Researcher: The target is a DUF4440 domain-containing protein from Cyanophyceae, possibly a single domain of it. Where does the nanobody sit?

Target sequence: MTLTQTHSNSTQVSALQAEPLVERYFTSFNAGDFDATAALFAADGTLNPPFESPIVGNAAIARYLKAEAEGMQAYPESLEVEKLDAGCRRVVVKGRVKAIVFKVNVAWIFEINENEQIYFVRVKLLASMQELLTLRS

Starting nanobody: QVQLQESGGGLVQSGGSLRLSCAASRNIANMAAQGWYRQAPGNQRELVASIGSFGRIRYVDSVKGRFTISRDIAENTVYLQMNSLNPEDTAVYYCKGGFVDGDDEYEYWGKGTQVTVSS

Structure prediction before any mutation:
């Protein structure tokens, strides 16, 4: 149940359907269709992976995802929306990424323009799952 | 807040091996994006080897097949095994680690350990 809500947020998995651009991001990402994922960005849009330099532009984002995200699965679990200036909005998604032997808690911070293009996504690691894995040893 | 401590550097003859260690001073579950960098005199600091936030390993081309990055999650320690060393590997080697505290991401560097490869 990759989109089932866990418990802690005001926004449910059903709220993802109210954000079709973000839903397409995860659907294309999970299908490994990184050209489709990158196409959701504005031409100069930015993907900022955790602890790495930002990736700017659709072509660079597609190349980055093909090199780095192959085999990953993203499980969005909650979503919050905030209006910004100039008709932009911020959509914060929290969930998990399954990568190799770990599931890692992640926040995606989308910034979306009035033309329904992503101009910025920051991907952040959240501490709790990494901390739990360390404590188990 | 978090301190990274490198060890294992020193003087070694060409063709020799060294193993560098980088240990964190605090037990935190969120140590990620770990890597080894090096800086030779007169050069910029360059990536040597890294383990990404999601486990992907990279090496700079000049060390592929000779160096191996690894980590021991239980010991919260990152290693760099350096084999077939040559004088061009002479540099100060730095450990880098990413850490999460709540919603914030922080990056920390070790103070460095000197590796000197004699011909």
């Amino acid at each position: 149940m990759t989109l089932t809500q866990t418990h802690s947020n005001s926004t449910q998995v059903s709220a993802l359907q109210a954000e079709p651009l973000v839903e397409r991001y995860f659907t294309s990402f999970n299908a490994g269709d990184f050209d489709a994922t990158a196409a959701l960005f504005a031409a100069d849009g930015t993907l900022n992976p955790p602890f790495e330099s930002p990736i700017v532009g659709n072509a660079a984002i597609a190349r980055y995802l093909k090199a780095e995200a192959e085999g990953m699965q993203a499980y969005p679990e909650s979503l919050e929306v905030e209006k910004l200036d100039a008709g932009c909005r911020r959509v914060v998604v929290k969930g998990r990424v399954k990568a190799i032997v770990f599931k890692v808690n992640v926040a995606w911070i989308f910034e979306i323009n009035e033309n329904e293009q992503i101009y910025f996504v920051r991907v952040k690691l959240l501490a709790s799952m990494q901390e739990l894995l360390t404590l188990r040893s | 807040q978090v301190q990274l401590q490198e060890s294992g550097g020193g003087l070694v003859q060409s063709g020799g091996s060294l193993r560098l260690s980088c240990a964190a001073s605090r037990n935190i579950a969120n140590m990620a994006a770990q890597g080894w960098y090096r800086q030779a005199p007169g050069n910029q600091r360059e990536l040597v080897a890294s383990i990404g936030s999601f486990g992907r390993i990279r090496y700079v081309d000049s060390v592929k097949g000779r160096f191996t990055i690894s980590r021991d999650i239980a010991e919260n320690t990152v290693y760099l095994q350096m084999n077939s060393l040559n004088p061009e590997d002479t540099a100060v080697y730095y450990c880098k680690g990413g850490f999460v505290d709540g919603d914030d991401e922080y990056e920390y560097w070790g103070k460095g350990t000197q590796v000197t490869v004699s011909s």

Modeller: On a site built from helices, strands and loops, including the target's Pro50, Phe51, Glu68, Met72, Val104, Lys124 and Leu125. Numbering is sequential along each chain, with no antibody scheme. All structures and binding effects here are computed, and none is measured. Edits are always to the nanobody, and each variant is compared with the working design, the best so far.

Researcher: The first variant pairs N30T with E105Y. In CDR1, Asn30 grazes the target's Ala127, Gln130 and Glu131. In CDR3, Glu105 lies against the target's Phe51 and forms a salt bridge with its Arg122. What happens?

Modeller: Predicted affinity decreases sharply, and the complex has no reliable pose. Tyrosine cannot make that salt bridge, which may matter, but the two edits can't be judged separately.

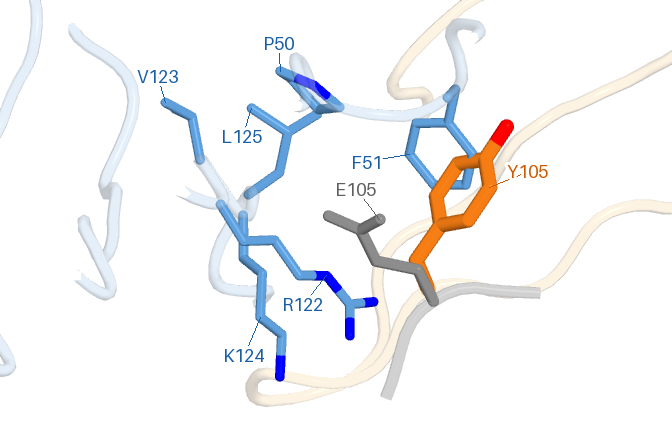
E105Y laid onto the earlier pose near Phe51 and Arg122, with the old side chain gray, the new one orange and target residues blue. These views use one predicted model apiece and draw its polar contacts as dashes; only those that persist from model to model count as bonds in the text.

Researcher: What about D103H? This CDR3 aspartate hydrogen-bonds through its backbone to the target's Lys124.

Modeller: It is predicted to bind worse. Histidine keeps the backbone bond and adds contact with the target's Leu126, but the pose shifts. A negative charge may suit the neighbourhood of that lysine better.

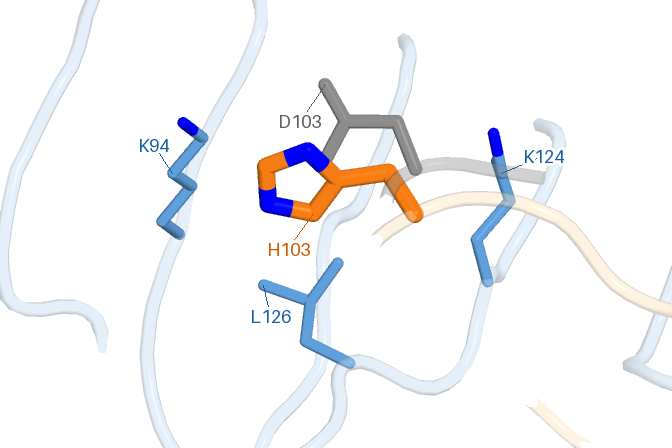
D103H with the target's Lys94, Lys124 and Leu126.

Researcher: Ala33, in CDR1, rests on the target's Phe51. How does A33R fare?

Modeller: It is expected to hurt badly. No dependable pose emerges, perhaps because a long, charged side chain doesn't fit where a methyl group meets the ring.

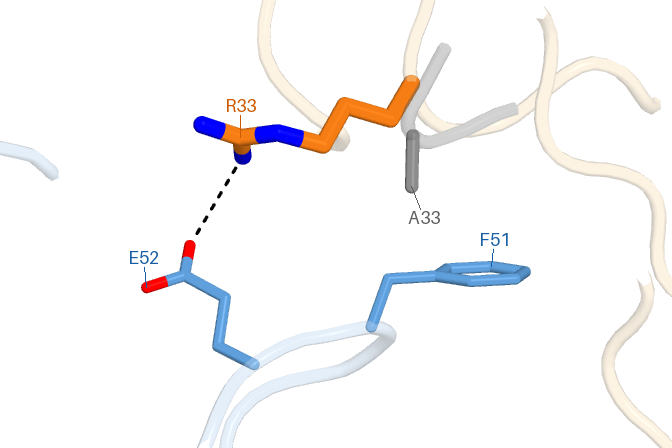
A33R beside the target's Phe51 and Glu52.

Researcher: And K96R with F99Y, both in CDR3? Lys96 has no lasting target contact, and Phe99 only brushes the target's Phe51.

Modeller: Predicted affinity decreases, and the placement becomes uncertain. Both edits are chemically conservative, and the old contacts don't explain the loss.

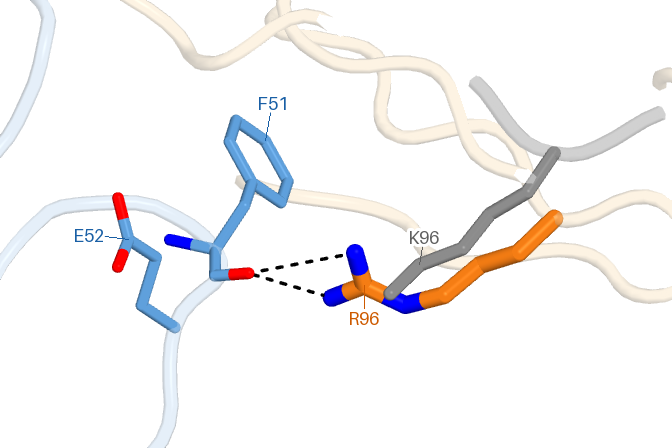
K96R with the target's Phe51 and Glu52.

Researcher: Also in CDR3, take Y106L with E107W. Tyr106 skims the target's Phe51, while Glu107 packs against it.

Modeller: The pair is predicted to bind better, so it enters the working design. Leu106 still only skims Phe51, and Trp107 lies against it. An indole is plausibly a better partner for a phenyl ring than a carboxylate is, though neither edit can take the credit alone.

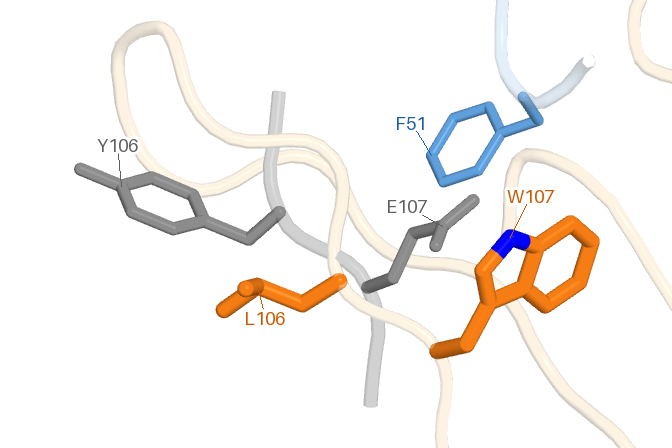
E107W and Y106L with the target's Phe51.

Researcher: Next come N30E and Q34A in CDR1. Asn30 now lightly touches the target's Ser128 and Met129, and Gln34 makes no consistent contact.

Modeller: Predicted affinity increases, and both edits are carried forward. Glu30 just reaches Met129, and Ala34 stays clear of the target. These contacts offer no explanation for the gain.

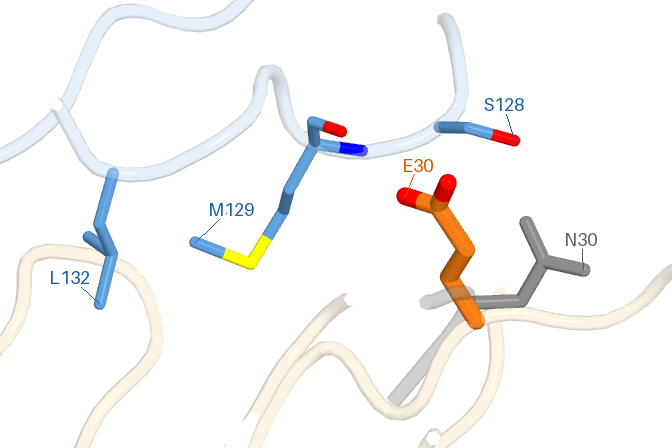
N30E near the target's Ser128, Met129 and Leu132.

Researcher: What do G98W and E105L do in CDR3? Gly98 grazes the target's Phe51. Glu105 now packs against Pro50 and Phe51 and hydrogen-bonds to the Phe51 backbone.

Modeller: This variant is predicted to bind far worse, with no trustworthy pose. A leucine side chain cannot hydrogen-bond, and tryptophan adds great bulk where there was none. Either could be responsible.

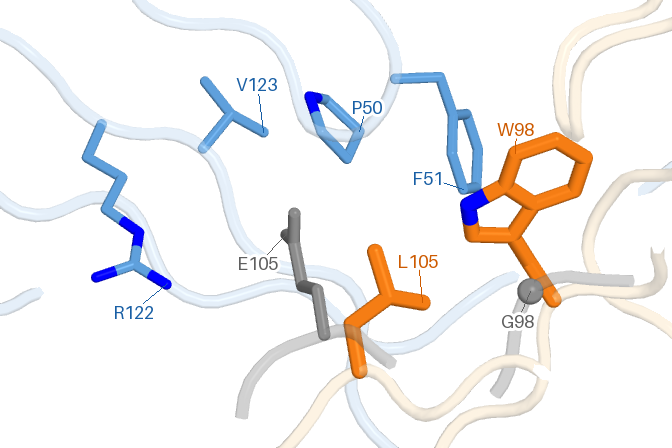
E105L and G98W with the target's Pro50, Phe51 and Arg122.

Researcher: And G98I alone, at that same glycine by the target's Phe51?

Modeller: Predicted affinity drops steeply, again without a settled pose. So replacing Gly98 can be enough by itself. The loop may lack room for a large side chain, or need a backbone shape that glycine permits.

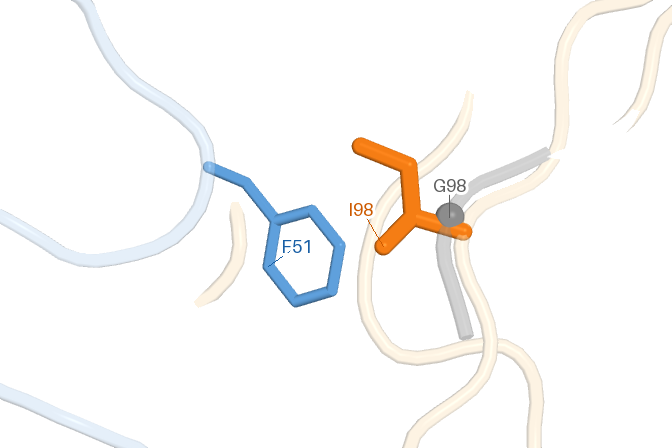
G98I laid onto the earlier pose beside the target's Phe51.

Researcher: Consider F54Y with F99L. Phe54, in CDR2, nestles among the target's Pro50, Met72, Val97, Val104, Val106 and Leu125. The nanobody's Phe99 makes only glancing contact with Phe51.

Modeller: Together they are expected to hurt greatly, and the complex can't be placed with confidence. A hydroxyl may be unwelcome in that hydrophobic pocket, but F99L clouds the reading.

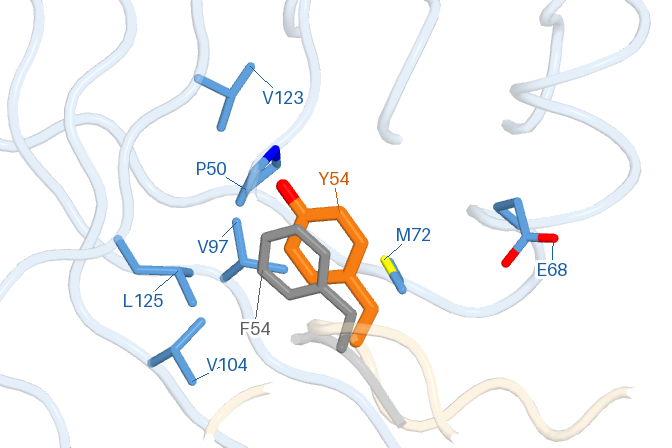
F54Y amid the target's Pro50, Met72, Val97, Val104 and Leu125.

Researcher: What about F54L with L106V? Phe54 occupies that pocket, and the nanobody's Leu106 brushes the target's Phe51.

Modeller: Predicted affinity decreases a great deal. Leu54 retains only Pro50, the new valine still brushes Phe51, and the pose moves. The nanobody's Ser53 trades packing on Pro50 for a hydrogen bond to its backbone, and Asp103 gains a backbone bond to the target's Lys124, but Arg58 loses its salt bridge to the target's Glu68. Leucine probably underfills the pocket, though it isn't the only edit.

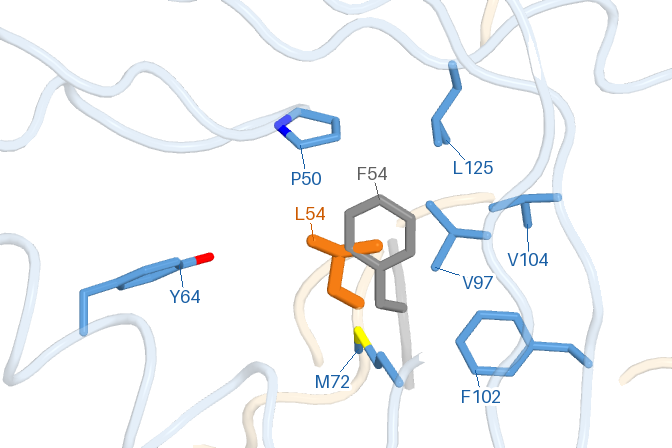
F54L with the target's Pro50, Met72, Val97, Val104 and Leu125.

Researcher: Does F54M alone suit the pocket that Phe54 occupies?

Modeller: It is predicted to bind much worse. Met54 reaches the target's Pro50 and Met72 but misses the valines and Leu125, while the nanobody's Ser53 gains a hydrogen bond to the Pro50 backbone. Being hydrophobic seems insufficient without the ring's breadth.

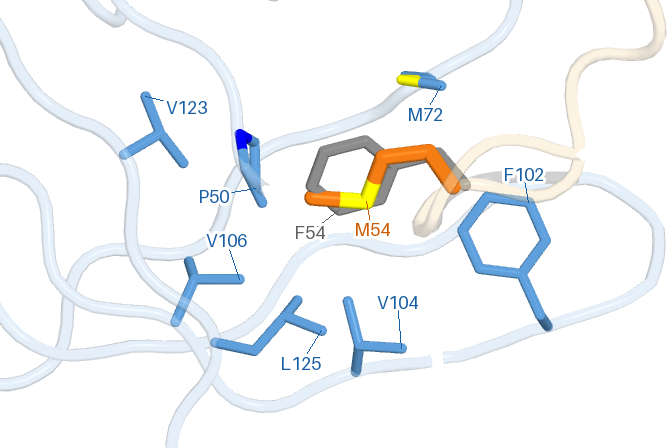
F54M with the target's Pro50, Met72, Val104, Val106 and Leu125.

Researcher: Then F54Y by itself, adding just a hydroxyl to the ring in that pocket?

Modeller: A large decrease in affinity is predicted. Tyr54 keeps the target's Pro50, Met72, Val97 and Val104 and picks up Ala99, but loses Val106 and Leu125. The nanobody's Ser53 also comes off Leu125. Burying a hydroxyl among nonpolar groups is costly, and it probably reseats the ring.

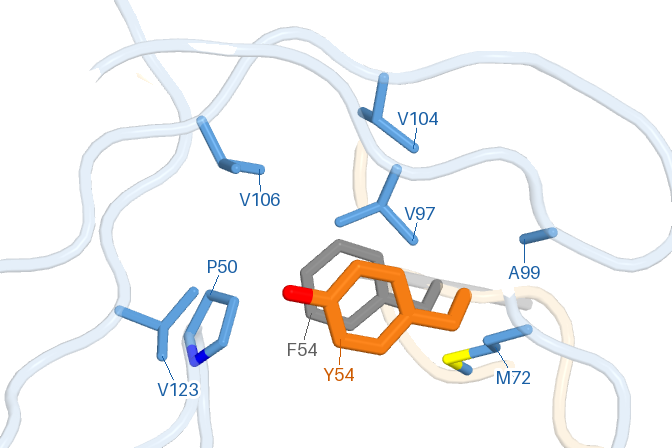
F54Y with the target's Pro50, Met72, Val97, Ala99 and Val104.

Researcher: How about F54W with F99Y, replacing both the pocket phenylalanine and the one grazing the target's Phe51?

Modeller: They are expected to hurt severely. Yet Trp54 keeps all of Phe54's partners and adds the target's Val123, and Tyr99 still grazes Phe51. The nanobody's Arg56 stops packing against the target's Glu68. The indole may be oversized, although F99Y could contribute. Touching more residues need not mean fitting better.

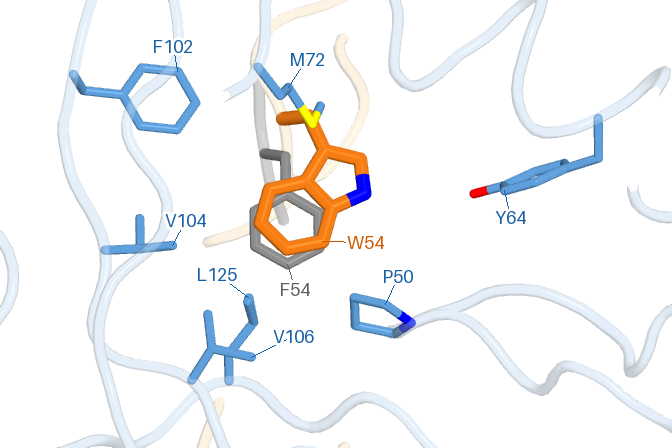
F54W with the target's Pro50, Met72, Val104, Val106 and Leu125.

Researcher: Back in CDR1, what does A33P do where alanine meets the target's Phe51?

Modeller: It is expected to help, and it joins the working design. Pro33 still rests on Phe51, although the nanobody's Ala32 loses contact with that ring and Arg58 loses a salt bridge to the target's Glu52. Proline is compact and nonpolar, so it may suit the aromatic face while stiffening the loop.

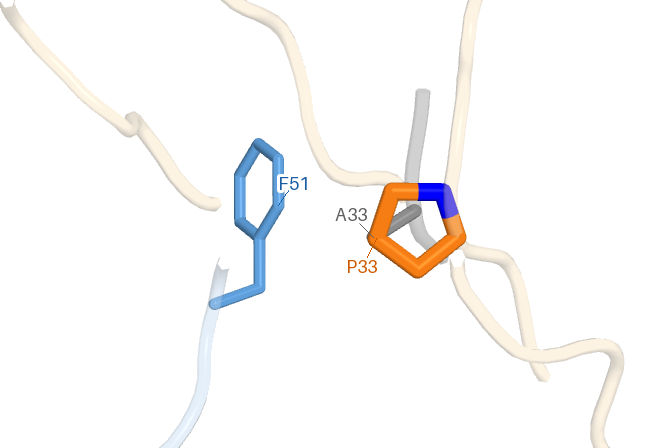
A33P against the target's Phe51.

Researcher: Take S53I with D103E. Ser53, in CDR2, touches the target's Leu125, and Asp103 now forms a salt bridge with its Lys124.

Modeller: Predicted affinity falls markedly. Glu103 keeps the salt bridge and adds a backbone hydrogen bond to Lys124. Ile53 contacts Pro50 and Phe51 in place of Leu125, the pose shifts, and Phe54 loses the target's Pro50, Val106 and Leu125. The branched neighbour may pry Phe54 from its seat, but this pair doesn't isolate that.

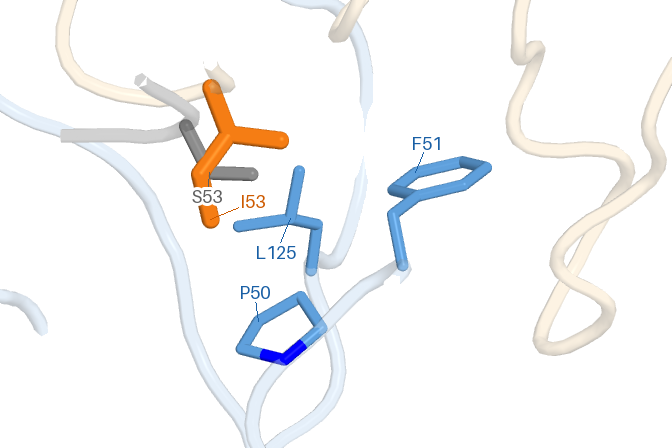
S53I with the target's Pro50, Phe51 and Leu125.

Researcher: And P33D with D103G? Pro33 sits on the target's Phe51, and Asp103 pairs with its Lys124.

Modeller: This variant is predicted to bind far worse. Asp33 still contacts Phe51, as does Ala32 again, while Gly103 has only a backbone hydrogen bond to Lys124. A charge against the ring and the lost salt bridge are both plausible costs.

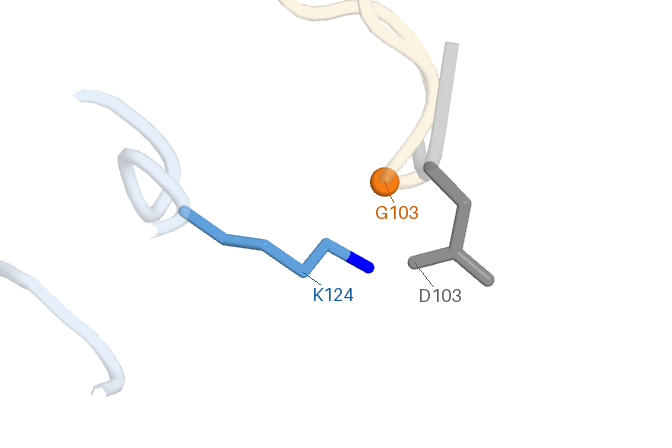
D103G beside the target's Lys124.

Researcher: Which design is best overall?

Modeller: The one carrying N30E, A33P, Q34A, Y106L and E107W. It is predicted to bind far better than the start, with a confidently modelled interface.

Final nanobody: QVQLQESGGGLVQSGGSLRLSCAASRNIAEMAPAGWYRQAPGNQRELVASIGSFGRIRYVDSVKGRFTISRDIAENTVYLQMNSLNPEDTAVYYCKGGFVDGDDELWYWGKGTQVTVSS

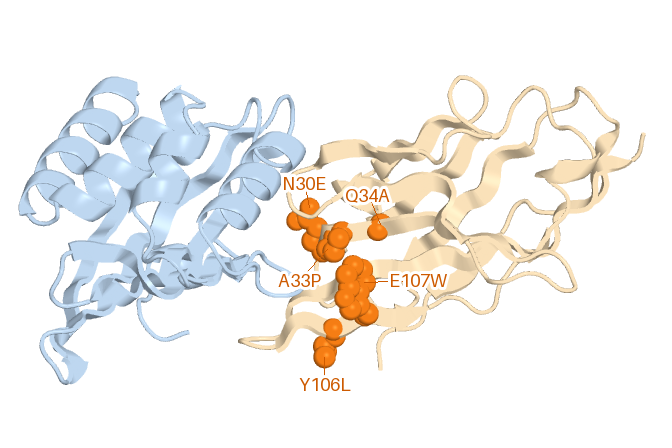
The final complex, with the target pale blue, the nanobody pale orange and side chains that differ from the start as orange spheres.

Researcher: So what does this target want from a binder?

Modeller: The predictions favor phenylalanine at nanobody position 54, in the hydrophobic pocket lined by the target's Pro50, Met72, Val97, Val104, Val106 and Leu125. They also favor surrounding the target's Phe51 with compact Pro33, aromatic Trp107, Val100 and Glu105, which hydrogen-bonds to its backbone.

Around that core, the nanobody's Asp103 pairs with the target's Lys124, Arg56 and Arg58 engage its Glu68, and framework Arg71 and Ile73 lie against its Phe102. Those arginines, Ile73 and Val100 are never varied, so their importance is inferred from contacts alone.

On the nanobody, the predictions argue against aliphatic, polar or larger replacements for Phe54, charge at 33 and bulk at 98. More tentatively, since the evidence comes mostly from paired edits, they favor keeping Ser53 small and positions 103 and 105 acidic.